Engineer: The target is a toxin-antitoxin system antitoxin component (TIGR02293 family) from Pseudomonadota.

Target sequence: MSEVHTGKLSSVERVQLTRVIMSILDSWGMTAKQQVDLLNLPPKTPSRALRRYREDTPFPQTNEVDERLEHIVGIVDALRTTYPHNPAMGALWMKQRNKQFQDRSPLRVMVDEGLDGMMRIRAHLDCAYDWFNDSRTGASGK

Starting minibinder: SDRRVFLLGLIIMLEMQVNPPRNEEEAYEMFERSFADFIRLRRRHGLFPEREYDEFFDELRREFRRFLEPYGRRRRRRRRRR

The predicted pose of the binder on its target:
């Protein structure tokens, strides 16, 4: 079990994670509404709350939000393992339309479909990683 | 114990996804800034004992160095001072 268990984080640790999650969503070019929807925050979450999340305020500690955070972390980790030498390619892949998703970007899929969409993107990345890098996982001498 | 190394490593990895470094030098600068920022926040709340700082930094730097291997081969030896 190598997944992050956000429910076991201290308040300060949660702030640290909250700040970097906001940075990731910003780097994906998400609007405030898209960020609220993806995080499963209350629909009327004001912009000032989003600004505070970038500073020193933790996300609400609810099962709904925590589940989204764990999937976002999992997706970023999958991008890292899929594009280990070119993180910019991973970010580009998230934003580009893809015929495998009916001409939607992976980001659009996640916003439209919520948890189901996030699970589809994770599954896609895990499959692509295993296919592409399987022969390169040998650990011969440093 | 391992949770702190794991969390810090995760945060630094996530930050590199946000601002991908162009070369090894930028990657190390980014690592140092990210490490300092996260430790400062933890120290403010009493969550990082001073005596563990060097061990933590060294452990995380080793993990980060392994992550950086694709960005750079051996750094070119530079002649200094002429």
């Amino acid at each position: 079990m190598s997944e992050v268990h956000t429910g076991k984080l201290s308040s300060v640790e949660r702030v640290q994670l909250t700040r970097v999650i906001m940075s990731i969503l910003d780097s994906w070019g998400m609007t405030a509404k898209q960020q609220v929807d993806l995080l499963n925050l209350p629909p009327k979450t004001p912009s000032r709350a989003l600004r505070r999340y970038r500073e020193d305020t933790p996300f609400p500690q609810t099962n709904e939000v925590d589940e989204r955070l764990e999937h976002i972390v999992g997706i970023v980790d999958a991008l890292r393992t899929t594009y280990p030498h070119n993180p910019a390619m991973g970010a580009l892949w998230m934003k580009q339309r893809n015929k495998q998703f009916q001409d939607r970007s992976p980001l659009r899929v996640m916003v439209d479909e919520g948890l189901d969409g996030m699970m589809r993107i994770r599954a896609h990345l895990d499959c692509a990683y295993d296919w592409f890098n399987d022969s390169r996982t040998g650990a011969s001498g440093k | 114990s391992d949770r702190r190394v794991f969390l810090l490593g995760l945060i630094i990895m996530l930050e590199m996804q946000v601002n991908p470094p162009r070369n090894e030098e930028e990657a190390y600068e980014m690592f140092e800034r990210s490490f300092a920022d996260f430790i400062r926040l933890r120290r403010r709340h009493g969550l990082f004992p001073e005596r563990e700082y060097d061990e933590f930094f060294d452990e995380l730097r080793r993990e980060f160095r392994r992550f950086l291997e694709p960005y750079g081969r051996r750094r070119r030896r530079r002649r200094r001072r002429r």

Analyst: All structures and binding effects here are computed predictions, not laboratory measurements.

Engineer: The first round gives the binder phenylalanine in place of Arg42, which forms a salt bridge with target Glu13, and asparagine in place of Arg74, which has no stable contact. What happens?

Analyst: The variant ranks lower, so the starting design stays. No reliable pose emerges. Losing the salt bridge may matter, but the two changes cannot be separated.

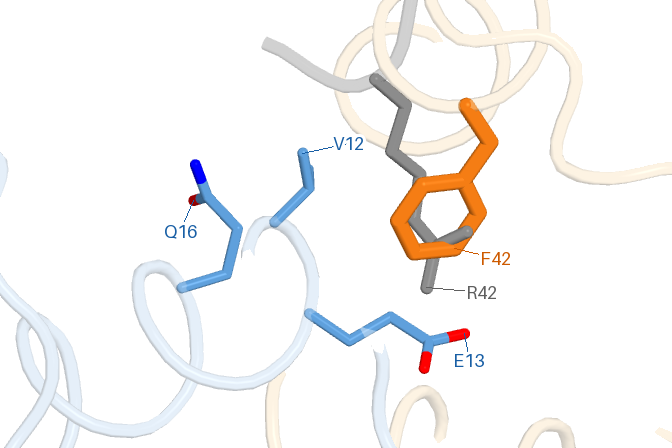
Phenylalanine in place of Arg42 near target Val12, Glu13 and Gln16, with the old side chain gray, the new one orange and target residues blue. Each close-up shows one of several predicted models, with close polar atoms joined by dashes; the text goes by what most predictions agree on, which may be fewer bonds.

Engineer: What about alanine in place of Val18, which rests on target Ser23 and Ile24, glutamate in place of loop residue Leu47, which grazes target Val12, and glycine in place of Arg78, which has no lasting contact?

Analyst: This ranks far higher and becomes the running best. Ala18 keeps valine's partners, and Glu47 brushes target Ser10 and Val12. Gly78 stays uninvolved. A smaller side chain may let the first helix sit more comfortably, but no change can be credited alone.

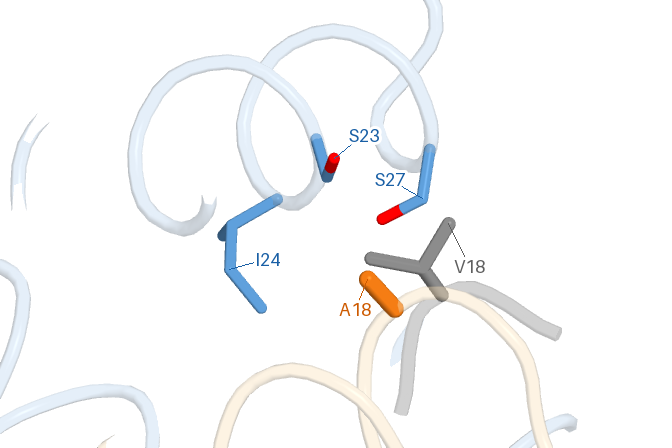
Alanine in place of Val18, beside target Ser23, Ile24 and Ser27.

Engineer: Next is valine in place of Ile11, which lies against target Gln16 and Val20, with methionine in place of Leu41, which meets target Val12 and Gln16.

Analyst: The pair is predicted to impair binding and is dropped. Both keep their partners, and Met41 also reaches target Val15. The contacts don't explain the decline, though valine may fill its space less well.

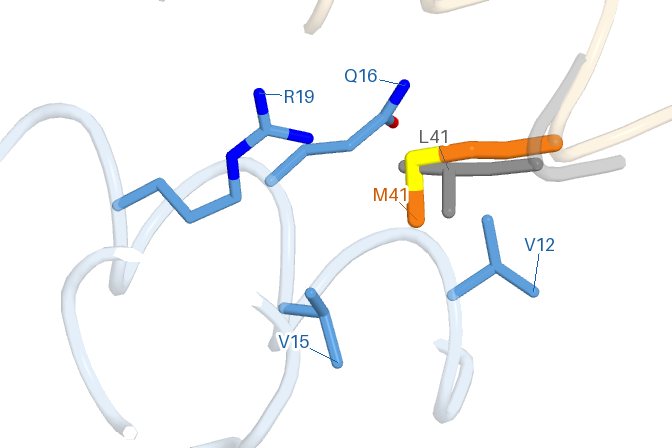
Methionine in place of Leu41, with target Val12, Val15, Gln16 and Arg19.

Engineer: And valine in place of Glu15, which skims target Val20, plus valine in place of Pro70 and methionine in place of Arg75, both just reaching target His85?

Analyst: That ranks far lower and is discarded. The pose is too uncertain to assign contacts. Valine is a poor helix former, which might matter at either helical position, but the cause is unresolved.

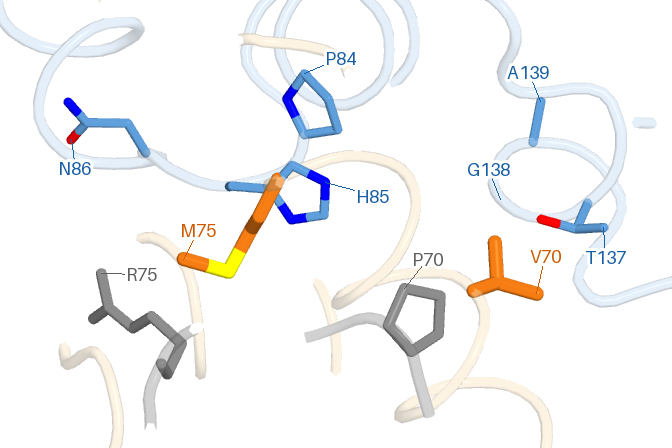
Methionine in place of Arg75 and valine in place of Pro70, overlaid on the earlier pose near target Pro84, His85 and Asn86.

Engineer: How about histidine in place of Leu10, which touches target Val4 and Val73, and methionine in place of Ser34, which has no regular partner?

Analyst: Binding is predicted to improve, making this the running best. His10 hydrogen-bonds to target Asp77 and lies against target Met1 and Val4, while Met34 finds no partner. Binder Glu15 gains a hydrogen bond to target Ser23, and binder Arg42 loses its salt bridge. Histidine plausibly helps by combining a flat packing surface with a hydrogen-bond donor, though it isn't tested alone.

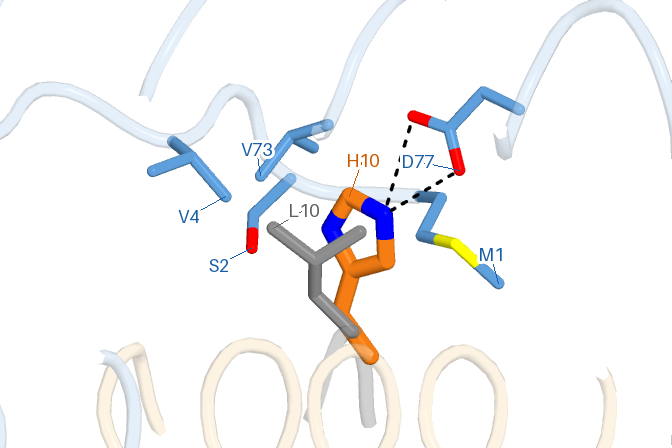
Histidine in place of Leu10, among target Met1, Val4, Val73 and Asp77.

Engineer: Binder Gln17 sits against target Val76 and Arg80. What does methionine in place of Gln17 do?

Analyst: The ranking is about level, so glutamine stays. Met17 keeps those neighbours and adds target Leu79 and Pro87. The site seems to accept either long side chain, and wider contact brings no evident gain.

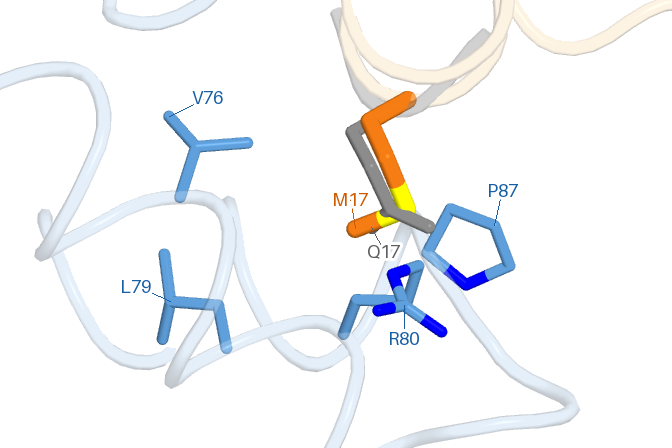
Methionine in place of Gln17, with target Val76, Leu79, Arg80 and Pro87.

Engineer: Now take glutamine in place of His10 and methionine in place of Glu15. The old residues hydrogen-bond to target Asp77 and Ser23, respectively.

Analyst: The result ranks far lower and is not kept. Gln10 holds no steady contact, while Met15 leans on target Val20 and Ser23 without the hydrogen bond. Losing these polar anchors probably hurts, although their shares are unknown.

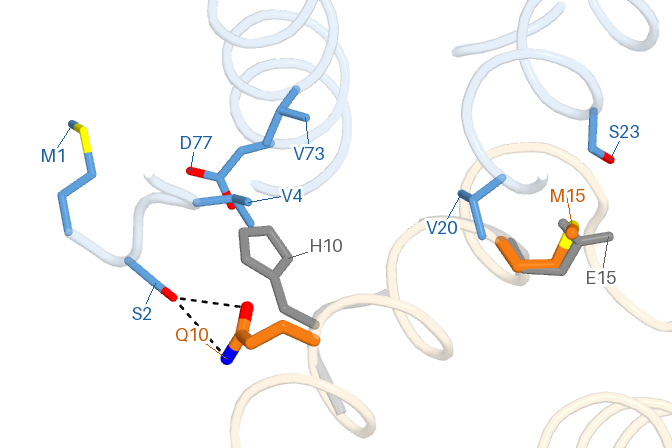
Glutamine in place of His10 and methionine in place of Glu15, with target Val4, Val20, Ser23 and Asp77.

Engineer: What of isoleucine in place of Leu14, which nestles among target Val20, Val73 and Val76, and leucine in place of Pro70, at the fringe of target His85?

Analyst: Predicted binding is essentially unchanged, and the running best stands. Ile14 meets the same valines, and Leu70 has no settled contact. This hydrophobic patch apparently tolerates a different shape of equal size.

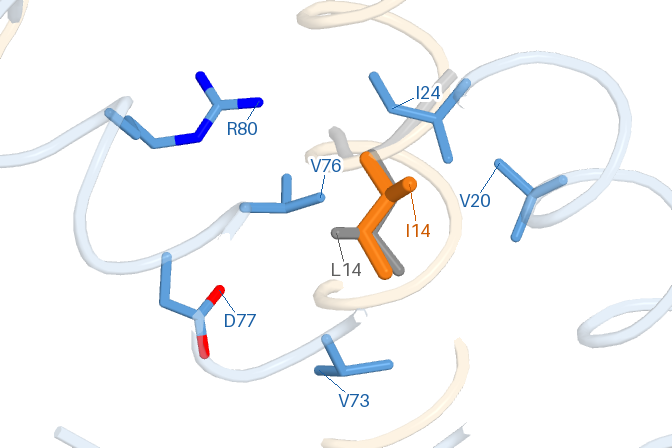
Isoleucine in place of Leu14, with target Val20, Ile24, Val73 and Val76.

Engineer: Suppose phenylalanine in place of Arg42 comes alone. That arginine now rests on target Val12.

Analyst: This time it ranks higher and is carried forward. Phe42 also covers Val12, and a nonpolar ring likely suits that valine better than a charged side chain. Meanwhile, binder Arg4 forms a salt bridge with target Glu13, and binder Glu47 hydrogen-bonds to target Ser10. Unlike in the first round, Arg42 has no salt bridge to lose, which may explain the difference.

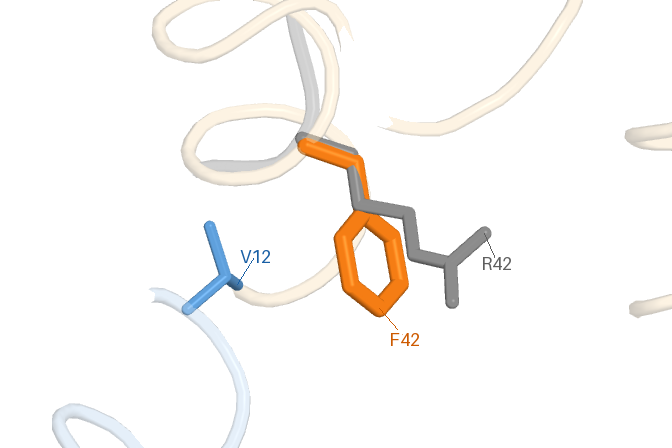
Phenylalanine in place of Arg42, next to target Val12.

Engineer: The next round has alanine in place of Glu15, the partner of target Ser23, serine in place of Asp37, which forms a salt bridge with target Arg19, and leucine in place of Arg75, now without a firm contact.

Analyst: Together they are predicted to impair binding, so none is kept. Ala15 only grazes target Val20, Ser37 hydrogen-bonds to Arg19, and Leu75 stays free. Binder Arg4 also loses its salt bridge. Weakened polar pairing is a plausible cause, without singling out one change.

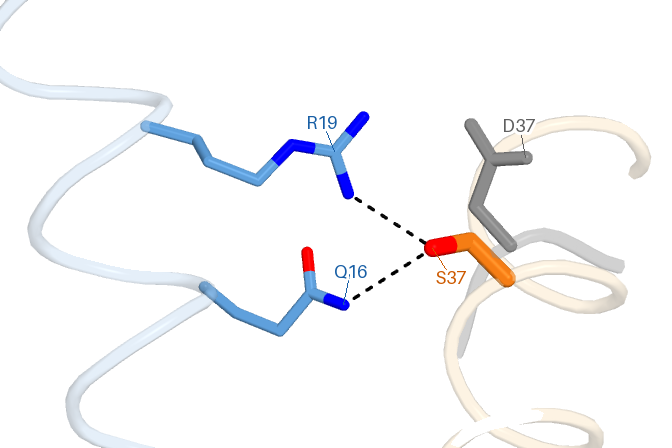
Serine in place of Asp37, near target Gln16 and Arg19.

Engineer: What about arginine in place of Phe6, which has no consistent partner, and asparagine in place of Arg74, which now lies against target His85 and hydrogen-bonds to it?

Analyst: They rank about the same, leaving the running best in place. Neither new residue holds onto the target, suggesting that Arg74's bond is dispensable here.

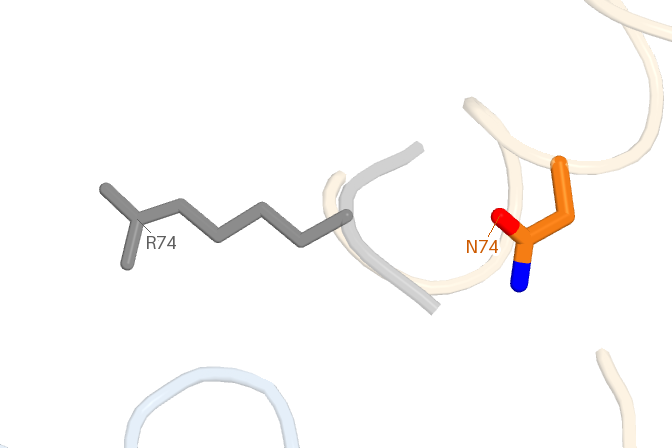
Asparagine in place of Arg74, with the old binder overlaid on the new pose and no target residue near enough to draw.

Engineer: And arginine in place of Phe6 with valine in place of Leu7, which contacts target Leu9 and Glu13?

Analyst: There is little predicted difference, and neither is adopted. Arg6 forms a salt bridge with target Glu3, while Val7 touches target Glu3 and Glu13. Binder Arg4 loses its bridge and binder Leu14 loses some packing, so gains and losses may cancel.

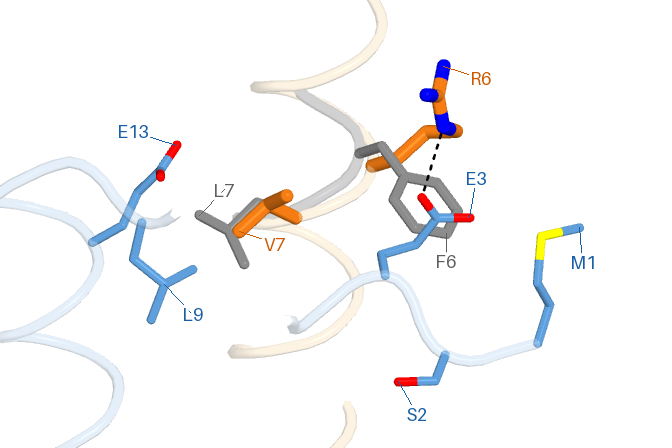
Valine in place of Leu7 and arginine in place of Phe6, with target Glu3, Leu9 and Glu13.

Engineer: How does arginine in place of Phe6, that unpartnered ring, fare by itself?

Analyst: It ranks roughly level, so Phe6 remains. The salt bridge to target Glu3 appears again. Glu3 lies near the end of the chain, where flexibility and exposure to water may make a charge pair worth little.

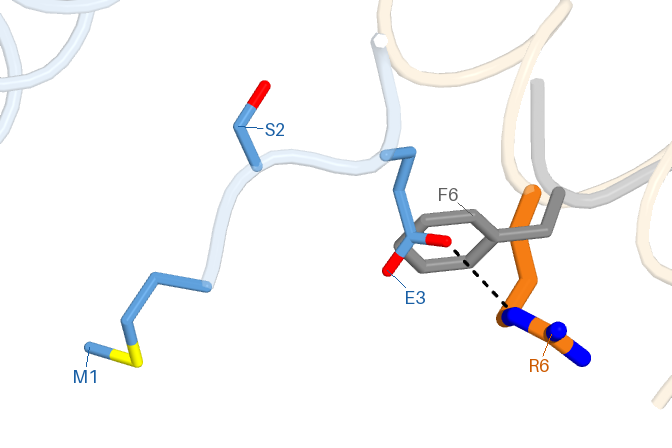
Arginine in place of Phe6, beside target Met1, Ser2 and Glu3.

Engineer: Then combine arginine in place of Phe6, valine in place of Leu7 and serine in place of Asp37. That involves Leu7's contacts with target Leu9 and Glu13, and Asp37's bridge to target Arg19.

Analyst: The ranking hardly moves, and the running best holds. Arg6 and Val7 again reach target Glu3, and Ser37 hydrogen-bonds to target Gln16 and Arg19. Serine seems an adequate substitute here, which shifts suspicion for the earlier decline toward losing binder Glu15.

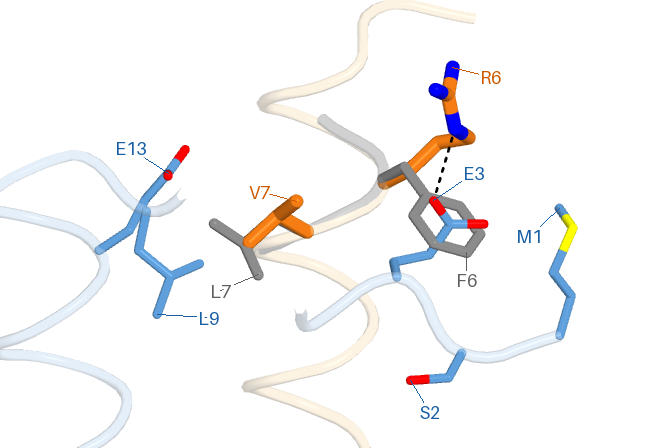
Valine in place of Leu7 and arginine in place of Phe6, near target Ser2, Glu3, Leu9 and Glu13.

Engineer: Consider tryptophan in place of Ile11, which meets target Gln16 and Val20, and methionine in place of Leu14, which contacts target Val20, Ile24, Val73 and Val76. With them comes tryptophan in place of Arg75, which lacks a partner.

Analyst: This ranks lower and is set aside. The binder shifts, putting Trp11 on target Arg19 and Val20, and Met14 on target Ser23 and Ile24, away from the valines. Trp75 stays unengaged, and binder Glu15 loses its hydrogen bond. The bulky Trp11 may push the helix out of position, though it isn't isolated.

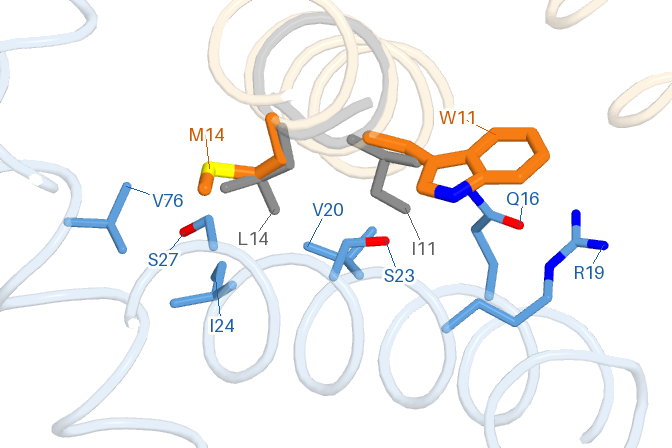
Methionine in place of Leu14 and tryptophan in place of Ile11, with the old binder overlaid on the new pose near target Arg19, Val20, Ser23 and Ile24.

Engineer: And just histidine in place of Arg75, which has no steady hold on the target?

Analyst: Predicted binding stays about the same, so arginine remains. His75 finds no partner either, consistent with a position outside the interface.

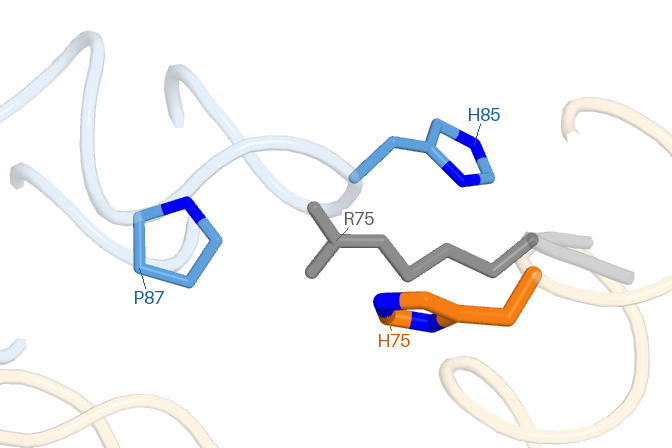
Histidine in place of Arg75, with target His85 and Pro87.

Engineer: Which design comes out best overall?

Analyst: The one from the ninth round, which ranks far higher than the start and has a confidently predicted interface. It carries His10, Ala18, Met34, Phe42, Glu47 and Gly78.

Final sequence: SDRRVFLLGHIIMLEMQANPPRNEEEAYEMFERMFADFIRLFRRHGEFPEREYDEFFDELRREFRRFLEPYGRRRRRGRRRR

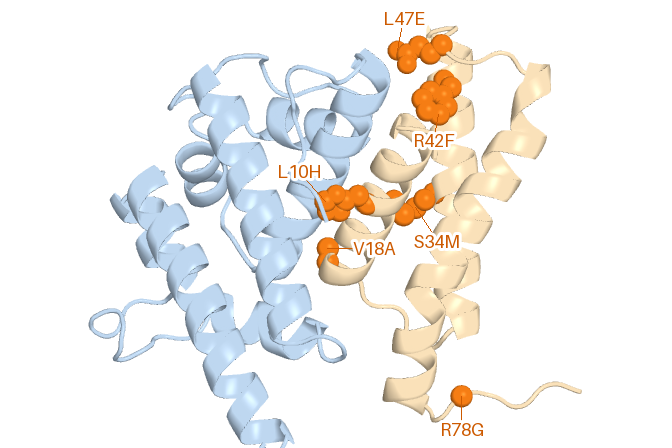
The final complex, with the target pale blue, the binder pale orange and side chains that differ from the start as orange spheres.

Engineer: So what does this target want from a binder?

Analyst: The predictions favor medium-sized hydrophobic side chains on the binder's first helix: Ile11 against target Gln16 and Val20, and leucine or isoleucine at position 14 against target Val20, Val73 and Val76. Small Ala18 fits beside target Ser23 and Ile24, while glutamine or methionine serves at position 17. On the second helix, Phe42, the only gain from a lone change, joins Leu41 and His45 around target Val12.

The favored polar contacts run from binder His10 to target Asp77 and from binder Glu15 to target Ser23. Binder Arg3 and Arg4 pair with target Glu13, and binder position 37 can offer aspartate or serine to target Arg19.

The predictions discourage replacing His10 or Glu15, or resizing Ile11, though those warnings all come from combined changes. Reaching for target Glu3 or adding contacts at binder position 17 earns no clear predicted benefit.